The target is a ribosomal protein L7Ae-like RNA K-turn-binding protein from the Terrabacteria group: MDKILSNLGLCARARGLVDGTDIVCSQMADHKIKLVFLAKDASENTKKKIRNKANYYNVEVQESYSSIELSSAIGKENRMVVGISNESFLKILKK

The starting nanobody, numbered sequentially along its chain, is: EVQLQESGGGLVQAGGSLRLSCAASGSLAGINLMGWYRQAPGKQREVVAVIISSGDTGYVDSVKGRFTISRDNAKNTVYLQMNSLKPEDTAVYYCNVRYKSDPPREEWGKGTLVTVSS

Backbone model:
Amino acid sequence: MDKILSNLGLCARARGLVDGTDIVCSQMADHKIKLVFLAKDASENTKKKIRNKANYYNVEVQESYSSIELSSAIGKENRMVVGISNESFLKILKK
Amino acid sequence: EVQLQESGGGLVQAGGSLRLSCAASGSLAGINLMGWYRQAPGKQREVVAVIISSGDTGYVDSVKGRFTISRDNAKNTVYLQMNSLKPEDTAVYYCNVRYKSDPPREEWGKGTLVTVSS
């Protein structure tokens, strides 16, 4: 398993992330999101919404993973958007 | 396959400190991630702190700044220093190790009770 995906699962178990387009957008507006994973196979409407919000709030977006990869890593199904809210686990993701 | 034994739990007043230890029966070499979890009565087991092989650490928000995880490879031991304890920290604390394998394997300790009185 990819190191980033493995550590994303850990972050989920620590409740250091949220998933779903609407909640991630809402929490970006609250300045709670440190990094967004956007599924590379998400719809163009979802991609546009997330990219625009992230750009406005100066949040980095990672688009390297599919919905299946992201969903499996966090123990869920059909998730297109994941937002990292815990800064210490963000540092672990990059290692 | 390592076996894990926790120690250091007990009764402590709010604001106090405890240090938990988790001794492994074998080498910690090759273990990718080590951590502490806790389970309060009637609640699901939750992550508290983790340390990875690089030495980097992760903490849940509720303990950040109060708890510190560390690793002593010479003693095959991982520690959790718990400061400024609150009644909400009352739980059975479990040590966990996770091998990077496919499928993933984990080993758990038997737990040590921490009770924080107000």

Every structure and outcome here is a computer prediction, and none comes from an assay.

What happens when the binder's CDR2 takes two swaps, isoleucine 52 to phenylalanine and tyrosine 59 to lysine? Ile52 rests against target Ile92, while Tyr59 makes backbone hydrogen bonds with target Asn86 and Ser88. The variant underperforms the starting design in silico. No reliable pose emerges, so neither swap can be singled out, and the start remains the current lead.

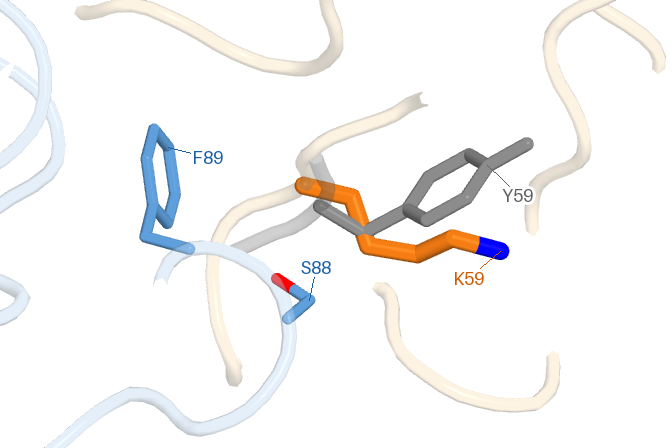
Tyrosine 59 to lysine near target Ser88 and Phe89, with the old side chain gray, the new one orange and target residues blue. Each close-up shows one of several predicted models, with close polar atoms joined by dashes; only those that persist from model to model count as bonds in the text.

How do asparagine 32 to tyrosine, threonine 57 to tryptophan and proline 104 to valine fare together? Asn32 in CDR1 and Pro104 in CDR3 have no lasting contact, and Thr57 in CDR2 grazes target Ser88 and Ile92. This design outperforms the start in silico and becomes the current lead. Tyr32 lies against target Lys3 and Asn7, hydrogen bonding to the latter, Trp57 leans on target Ser88, and Val104 stays free. The larger aromatic side chains probably reach surface that the small ones could not.

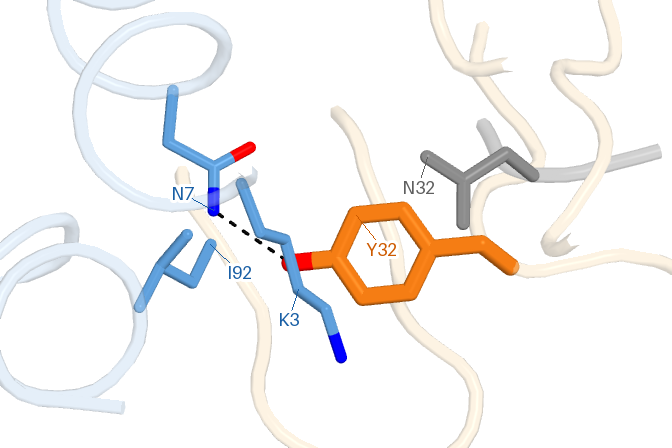
Asparagine 32 to tyrosine, with target Lys3, Asn7 and Ile92.

What about glycine 58 to histidine with arginine 98 to aspartate? Gly58 in CDR2 skims target Ser88, Phe89 and Ile92. Arg98 in CDR3 hydrogen bonds to target Ser6 but sits near the like charge of target Arg13. By the model, the variant is far less likely to bind, and it is dropped. Its placement is uncertain. Aspartate should complement Arg13, so one possibility is that histidine lacks room where glycine had no side chain.

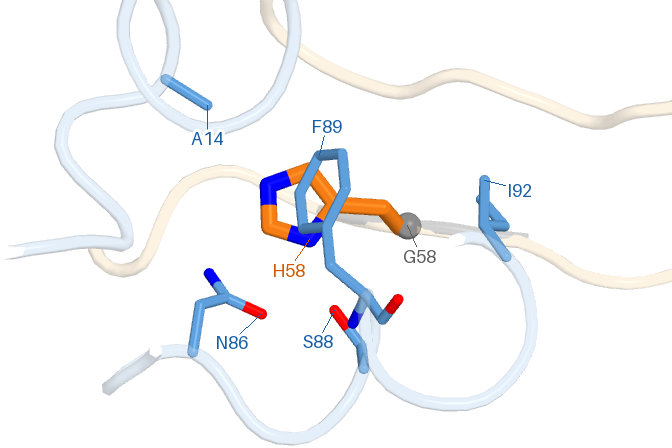
Glycine 58 to histidine, overlaid on the earlier pose, with target Asn86, Ser88, Phe89 and Ile92.

Where do leucine 33 to threonine and lysine 100 to asparagine take the design? Leu33 in CDR1 presses on target Leu10, and Lys100 in CDR3 has no steady partner. The result is more likely to bind, by the model, and takes over as the current lead. Thr33 still meets Leu10, and Asn100 brushes target Met1 and Lys3. Elsewhere, binder Tyr37 packs and hydrogen bonds with target Arg13 and binder Asp102 reaches Met1, while binder Tyr32 and Val60 lose their packing on target Asn7 and Ala14. Removing a positive charge near Lys3 may help, though the swaps share the credit.

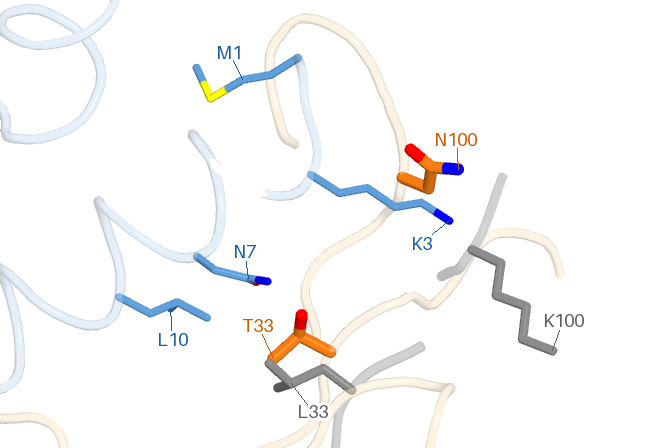
Leucine 33 to threonine and lysine 100 to asparagine, with target Met1, Lys3, Asn7 and Leu10.

What follows from tryptophan 57 to aspartate and glycine 58 to methionine? Both old residues now touch the target lightly, Trp57 at Ser88 and Ile92, Gly58 at Ser88 and Phe89. The pair underperforms the current lead by a wide margin in silico. The nanobody docks differently, with Asp57 unengaged and Met58 against target Leu10 and Arg13. A long side chain at 58 may not fit the original arrangement.

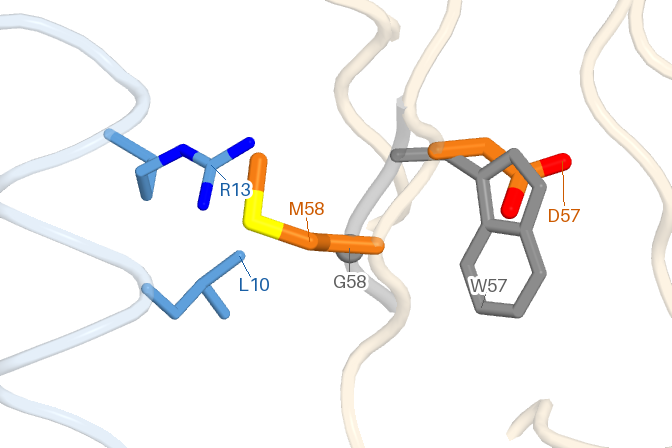
Glycine 58 to methionine and tryptophan 57 to aspartate near target Leu10 and Arg13, with the old binder overlaid on the new pose.

How does CDR3 respond to arginine 98 to lysine and asparagine 100 to valine? Arg98 hydrogen bonds to target Ser6 and lies on target Leu10, still near Arg13, while Asn100 grazes target Met1 and Lys3. Binding becomes much less likely, by the model, and both swaps are discarded. There is no dependable pose to explain why, although lysine would preserve any repulsion from Arg13.

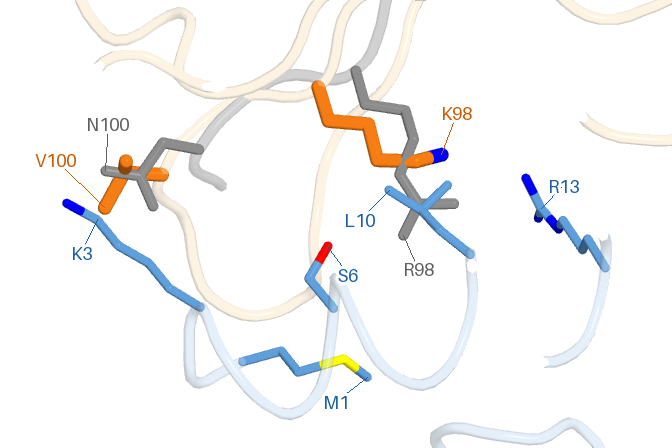
Arginine 98 to lysine and asparagine 100 to valine, with target Met1, Lys3, Ser6, Leu10 and Arg13.

What do tyrosine 32 to glutamate and valine 50 to phenylalanine do? Tyr32 rests on target Lys3 and hydrogen bonds to target Asn7, and Val50 in CDR2 nestles against target Leu10 and Phe89. In silico, this variant greatly underperforms the current lead. Yet Glu32 forms a salt bridge with Lys3, and Phe50 keeps valine's partners while adding target Ile92. These contacts do not explain the drop, though the ring may crowd a space suited to valine.

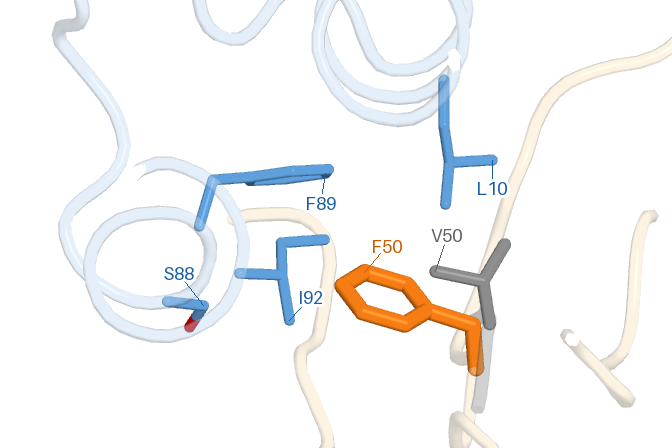
Valine 50 to phenylalanine, with target Leu10, Ser88, Phe89 and Ile92.

What if a round combines threonine 33 to valine, isoleucine 52 to serine and tyrosine 59 to leucine? Thr33 touches target Leu10, Ile52 covers target Ile92, and Tyr59 has its backbone bonds to target Asn86 and Ser88. The combination is far less likely to bind, by the model, so the current lead stands. No pose is trustworthy, but small, polar serine seems a poor substitute for isoleucine's hydrophobic contact.

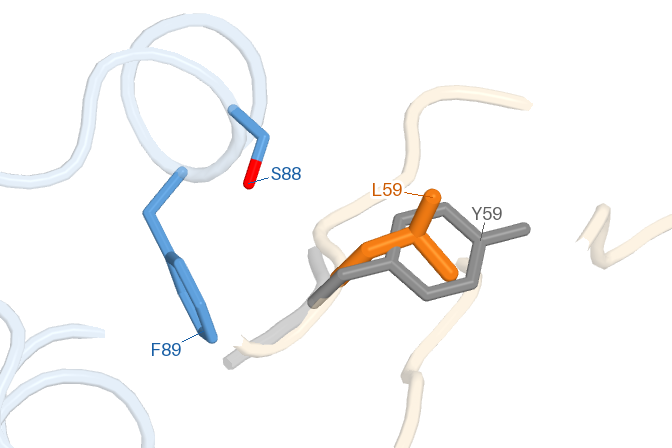
Tyrosine 59 to leucine, with target Ser88 and Phe89.

How does CDR2 take isoleucine 52 to tyrosine with tryptophan 57 to glutamate? Both old side chains border target Ile92, Ile52 firmly and Trp57 lightly, and Trp57 also skims target Ser88. The design underperforms badly in silico and is set aside. It has no settled pose. Since larger and smaller replacements have both accompanied losses, position 52 may depend on isoleucine's shape.

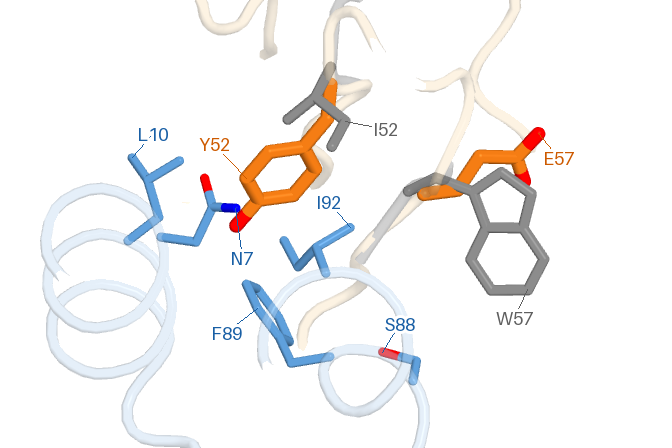
Isoleucine 52 to tyrosine and tryptophan 57 to glutamate, overlaid on the earlier pose, with target Leu10, Ser88, Phe89 and Ile92.

What comes of isoleucine 52 to arginine, glycine 58 to glutamate and valine 104 to histidine? Ile52 meets target Ile92, Gly58 lies by target Ser88 and Phe89, and Val104 now rests on target Met1. By the model, these swaps make binding far less likely, and none is kept. The docking is unresolved, but placing charges beside hydrophobic Phe89 and Ile92 is plausibly costly.

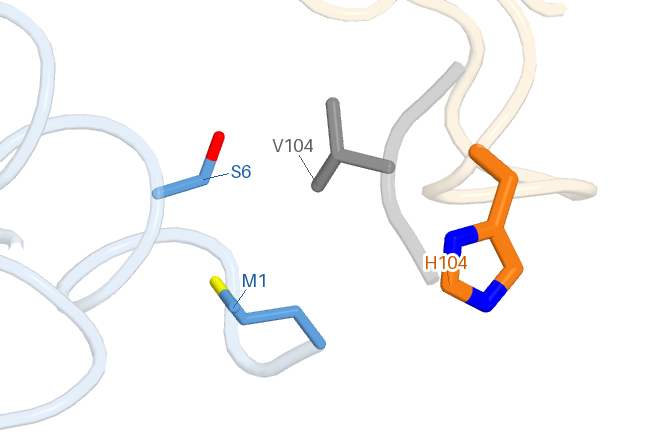
Valine 104 to histidine, overlaid on the earlier pose, with target Met1 and Ser6.

Where does a round of tyrosine 59 to phenylalanine, aspartate 102 to arginine and valine 104 to phenylalanine land? Tyr59 makes backbone bonds with target Asn86 and Ser88, while Asp102 and Val104 in CDR3 both sit against target Met1. It underperforms the current lead in silico. Phe59 retains those bonds, but Arg102 only grazes Met1 and Phe104 only brushes target Ser6. The looser hold on Met1 is a likely cause.

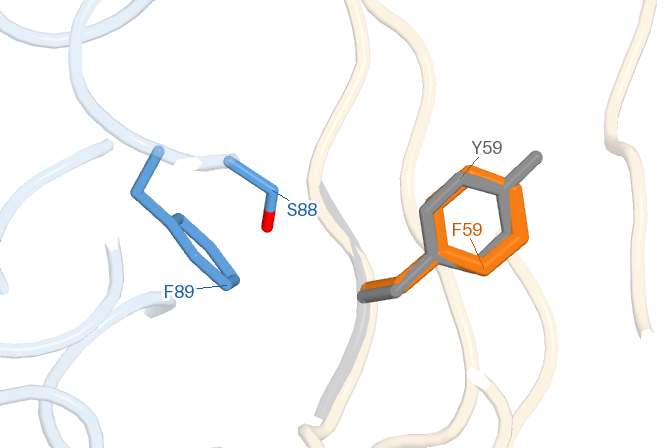
Tyrosine 59 to phenylalanine, with target Ser88 and Phe89.

What is the effect of valine 104 to serine and glutamate 106 to aspartate? Val104 contacts target Met1, and Glu106 in CDR3 forms a salt bridge with target Arg13. The variant is less likely to bind, by the model, and is not carried forward. Asp106 keeps the bridge, but Ser104 has no lasting partner. Binder Pro103 replaces Asp102 against Met1, and binder Val60 regains target Ala14. Losing valine's hydrophobic contact may matter, as may the shorter reach of aspartate.

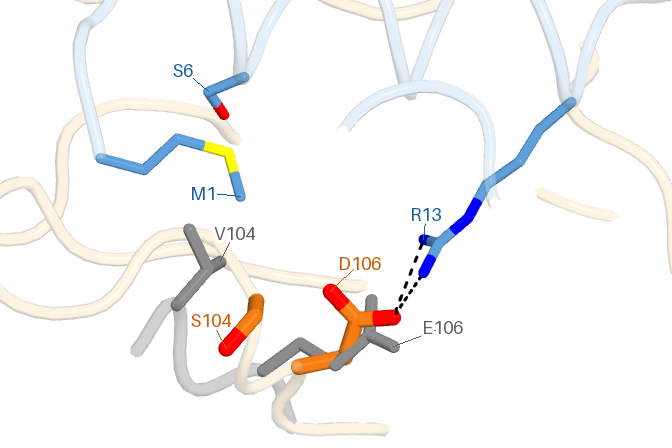
Glutamate 106 to aspartate and valine 104 to serine, with target Met1, Ser6 and Arg13.

What about isoleucine 52 to asparagine, tyrosine 59 to tryptophan and asparagine 100 to tyrosine? The old residues respectively cover target Ile92, bond to target Asn86 and Ser88, and skim target Met1 and Lys3. The trio underperforms heavily in silico, leaving the current lead in place. Without a credible pose the cause is open, though Ile52 has again been removed.

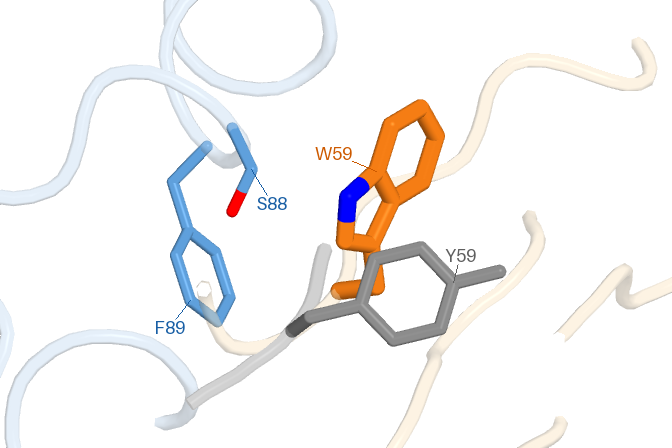
Tyrosine 59 to tryptophan, with target Ser88 and Phe89.

How do arginine 98 to glutamine and aspartate 102 to tyrosine compare with the current lead? Arg98 engages target Ser6 and Leu10 beside positive Arg13, and Asp102 lies on target Met1. The variant is about as likely to bind, by the model, and the lead is unchanged. Tyr102 keeps the Met1 contact, while Gln98 just brushes Ser6, Leu10 and Arg13. Relief from repulsion may offset the lost hydrogen bonding.

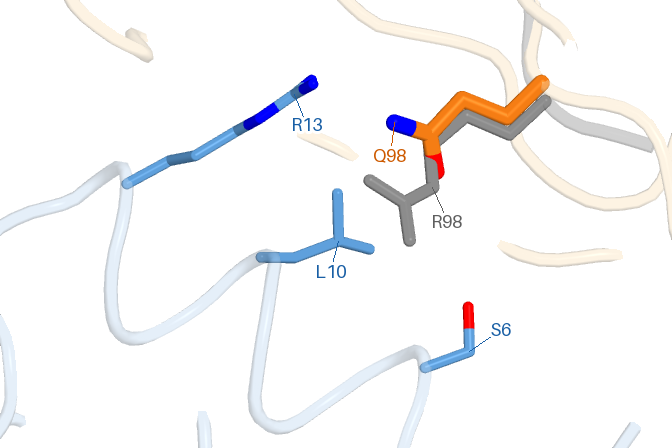
Arginine 98 to glutamine, with target Ser6, Leu10 and Arg13.

What happens with threonine 33 to asparagine, valine 50 to leucine and tryptophan 57 to glutamine? Thr33 and Val50 share target Leu10, Val50 also meets target Phe89, and Trp57 grazes target Ser88 and Ile92. The model rates this design far less likely to bind, and it is dropped. No convincing pose is found. The space around Leu10 may favor compact, branched side chains, but no swap is isolated.

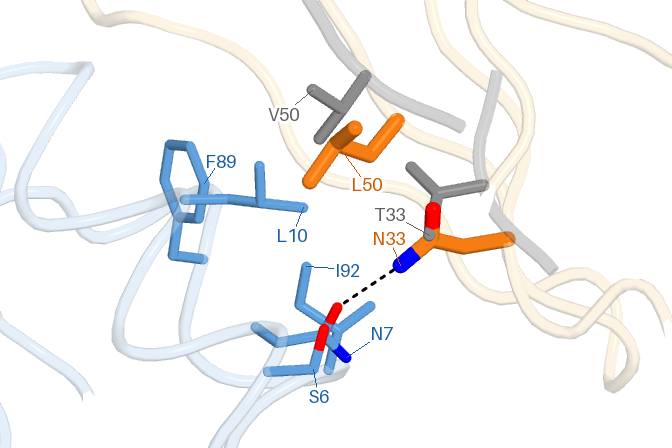
Valine 50 to leucine and threonine 33 to asparagine, with target Asn7, Leu10, Phe89 and Ile92.

What does tyrosine 32 to aspartate do alongside arginine 98 to glutamine? Tyr32 contacts target Lys3 and Asn7, and Arg98 contacts target Ser6 and Leu10 near Arg13. The pair outperforms the current lead in silico and replaces it. Asp32 forms a salt bridge with Lys3, and binder Thr33 gains a hydrogen bond to that lysine. Gln98 touches its neighbors only lightly, and binder Tyr37 loses its packing on Arg13. Adding a negative charge and removing a positive one probably suits this basic surface. Since Glu32 made a similar bridge, suspicion for that earlier loss falls more on Phe50.

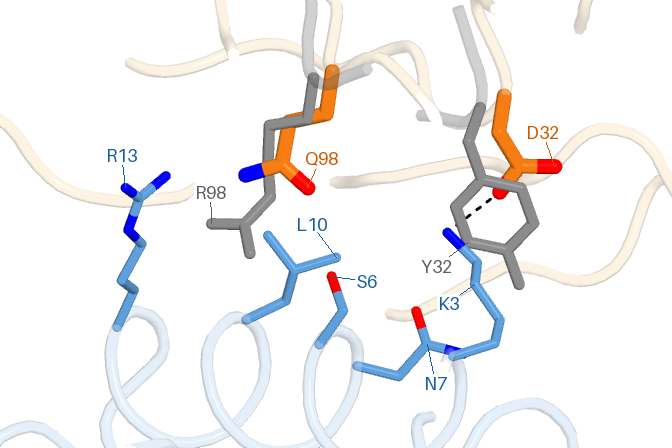
Arginine 98 to glutamine and tyrosine 32 to aspartate, with target Lys3, Ser6, Asn7, Leu10 and Arg13.

That design is the best overall, carrying Asp32, Thr33, Trp57, Gln98, Asn100 and Val104. It far outperforms the start in silico, though its predicted interface is only moderately certain. Its sequence is: EVQLQESGGGLVQAGGSLRLSCAASGSLAGIDTMGWYRQAPGKQREVVAVIISSGDWGYVDSVKGRFTISRDNAKNTVYLQMNSLKPEDTAVYYCNVQYNSDPVREEWGKGTLVTVSS

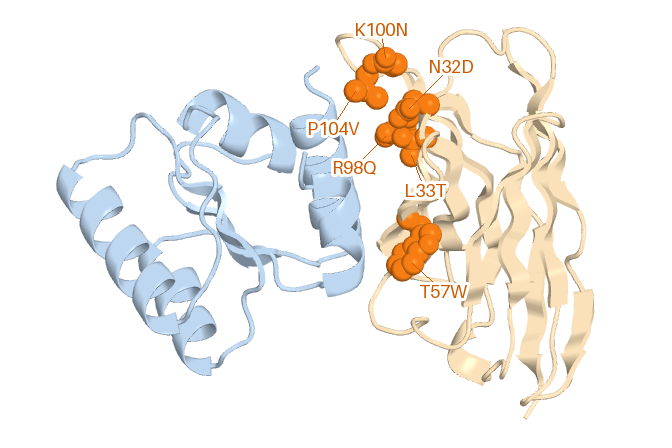
The final complex, with the target pale blue, the binder pale orange and side chains that differ from the start as orange spheres.

The predictions favor a binder that surrounds a hydrophobic center with acidic and polar partners. Binder Val50 and Ile52 cover target Leu10, Phe89 and Ile92, and framework Val47 meets target Arg13 and Ala14. Binder Asp32, Asp56 and Glu106 pair with target Lys3, Lys91 and Arg13 respectively, supported by hydrogen bonds from Thr33 and Tyr37. Target Asn86 and Ser88 are held by backbone bonds with binder Tyr59, with Asp61 and Lys64 also bonding to Asn86 and Trp57 resting on Ser88. Binder Ser101, Asp102 and Val104 gather around target Met1.

The predictions also favor neutral, polar side chains at binder positions 98 and 100. They argue against replacing Ile52, enlarging Val50, giving Gly58 a side chain or loosening the hold on target Met1, though each warning rests on swaps made in combination.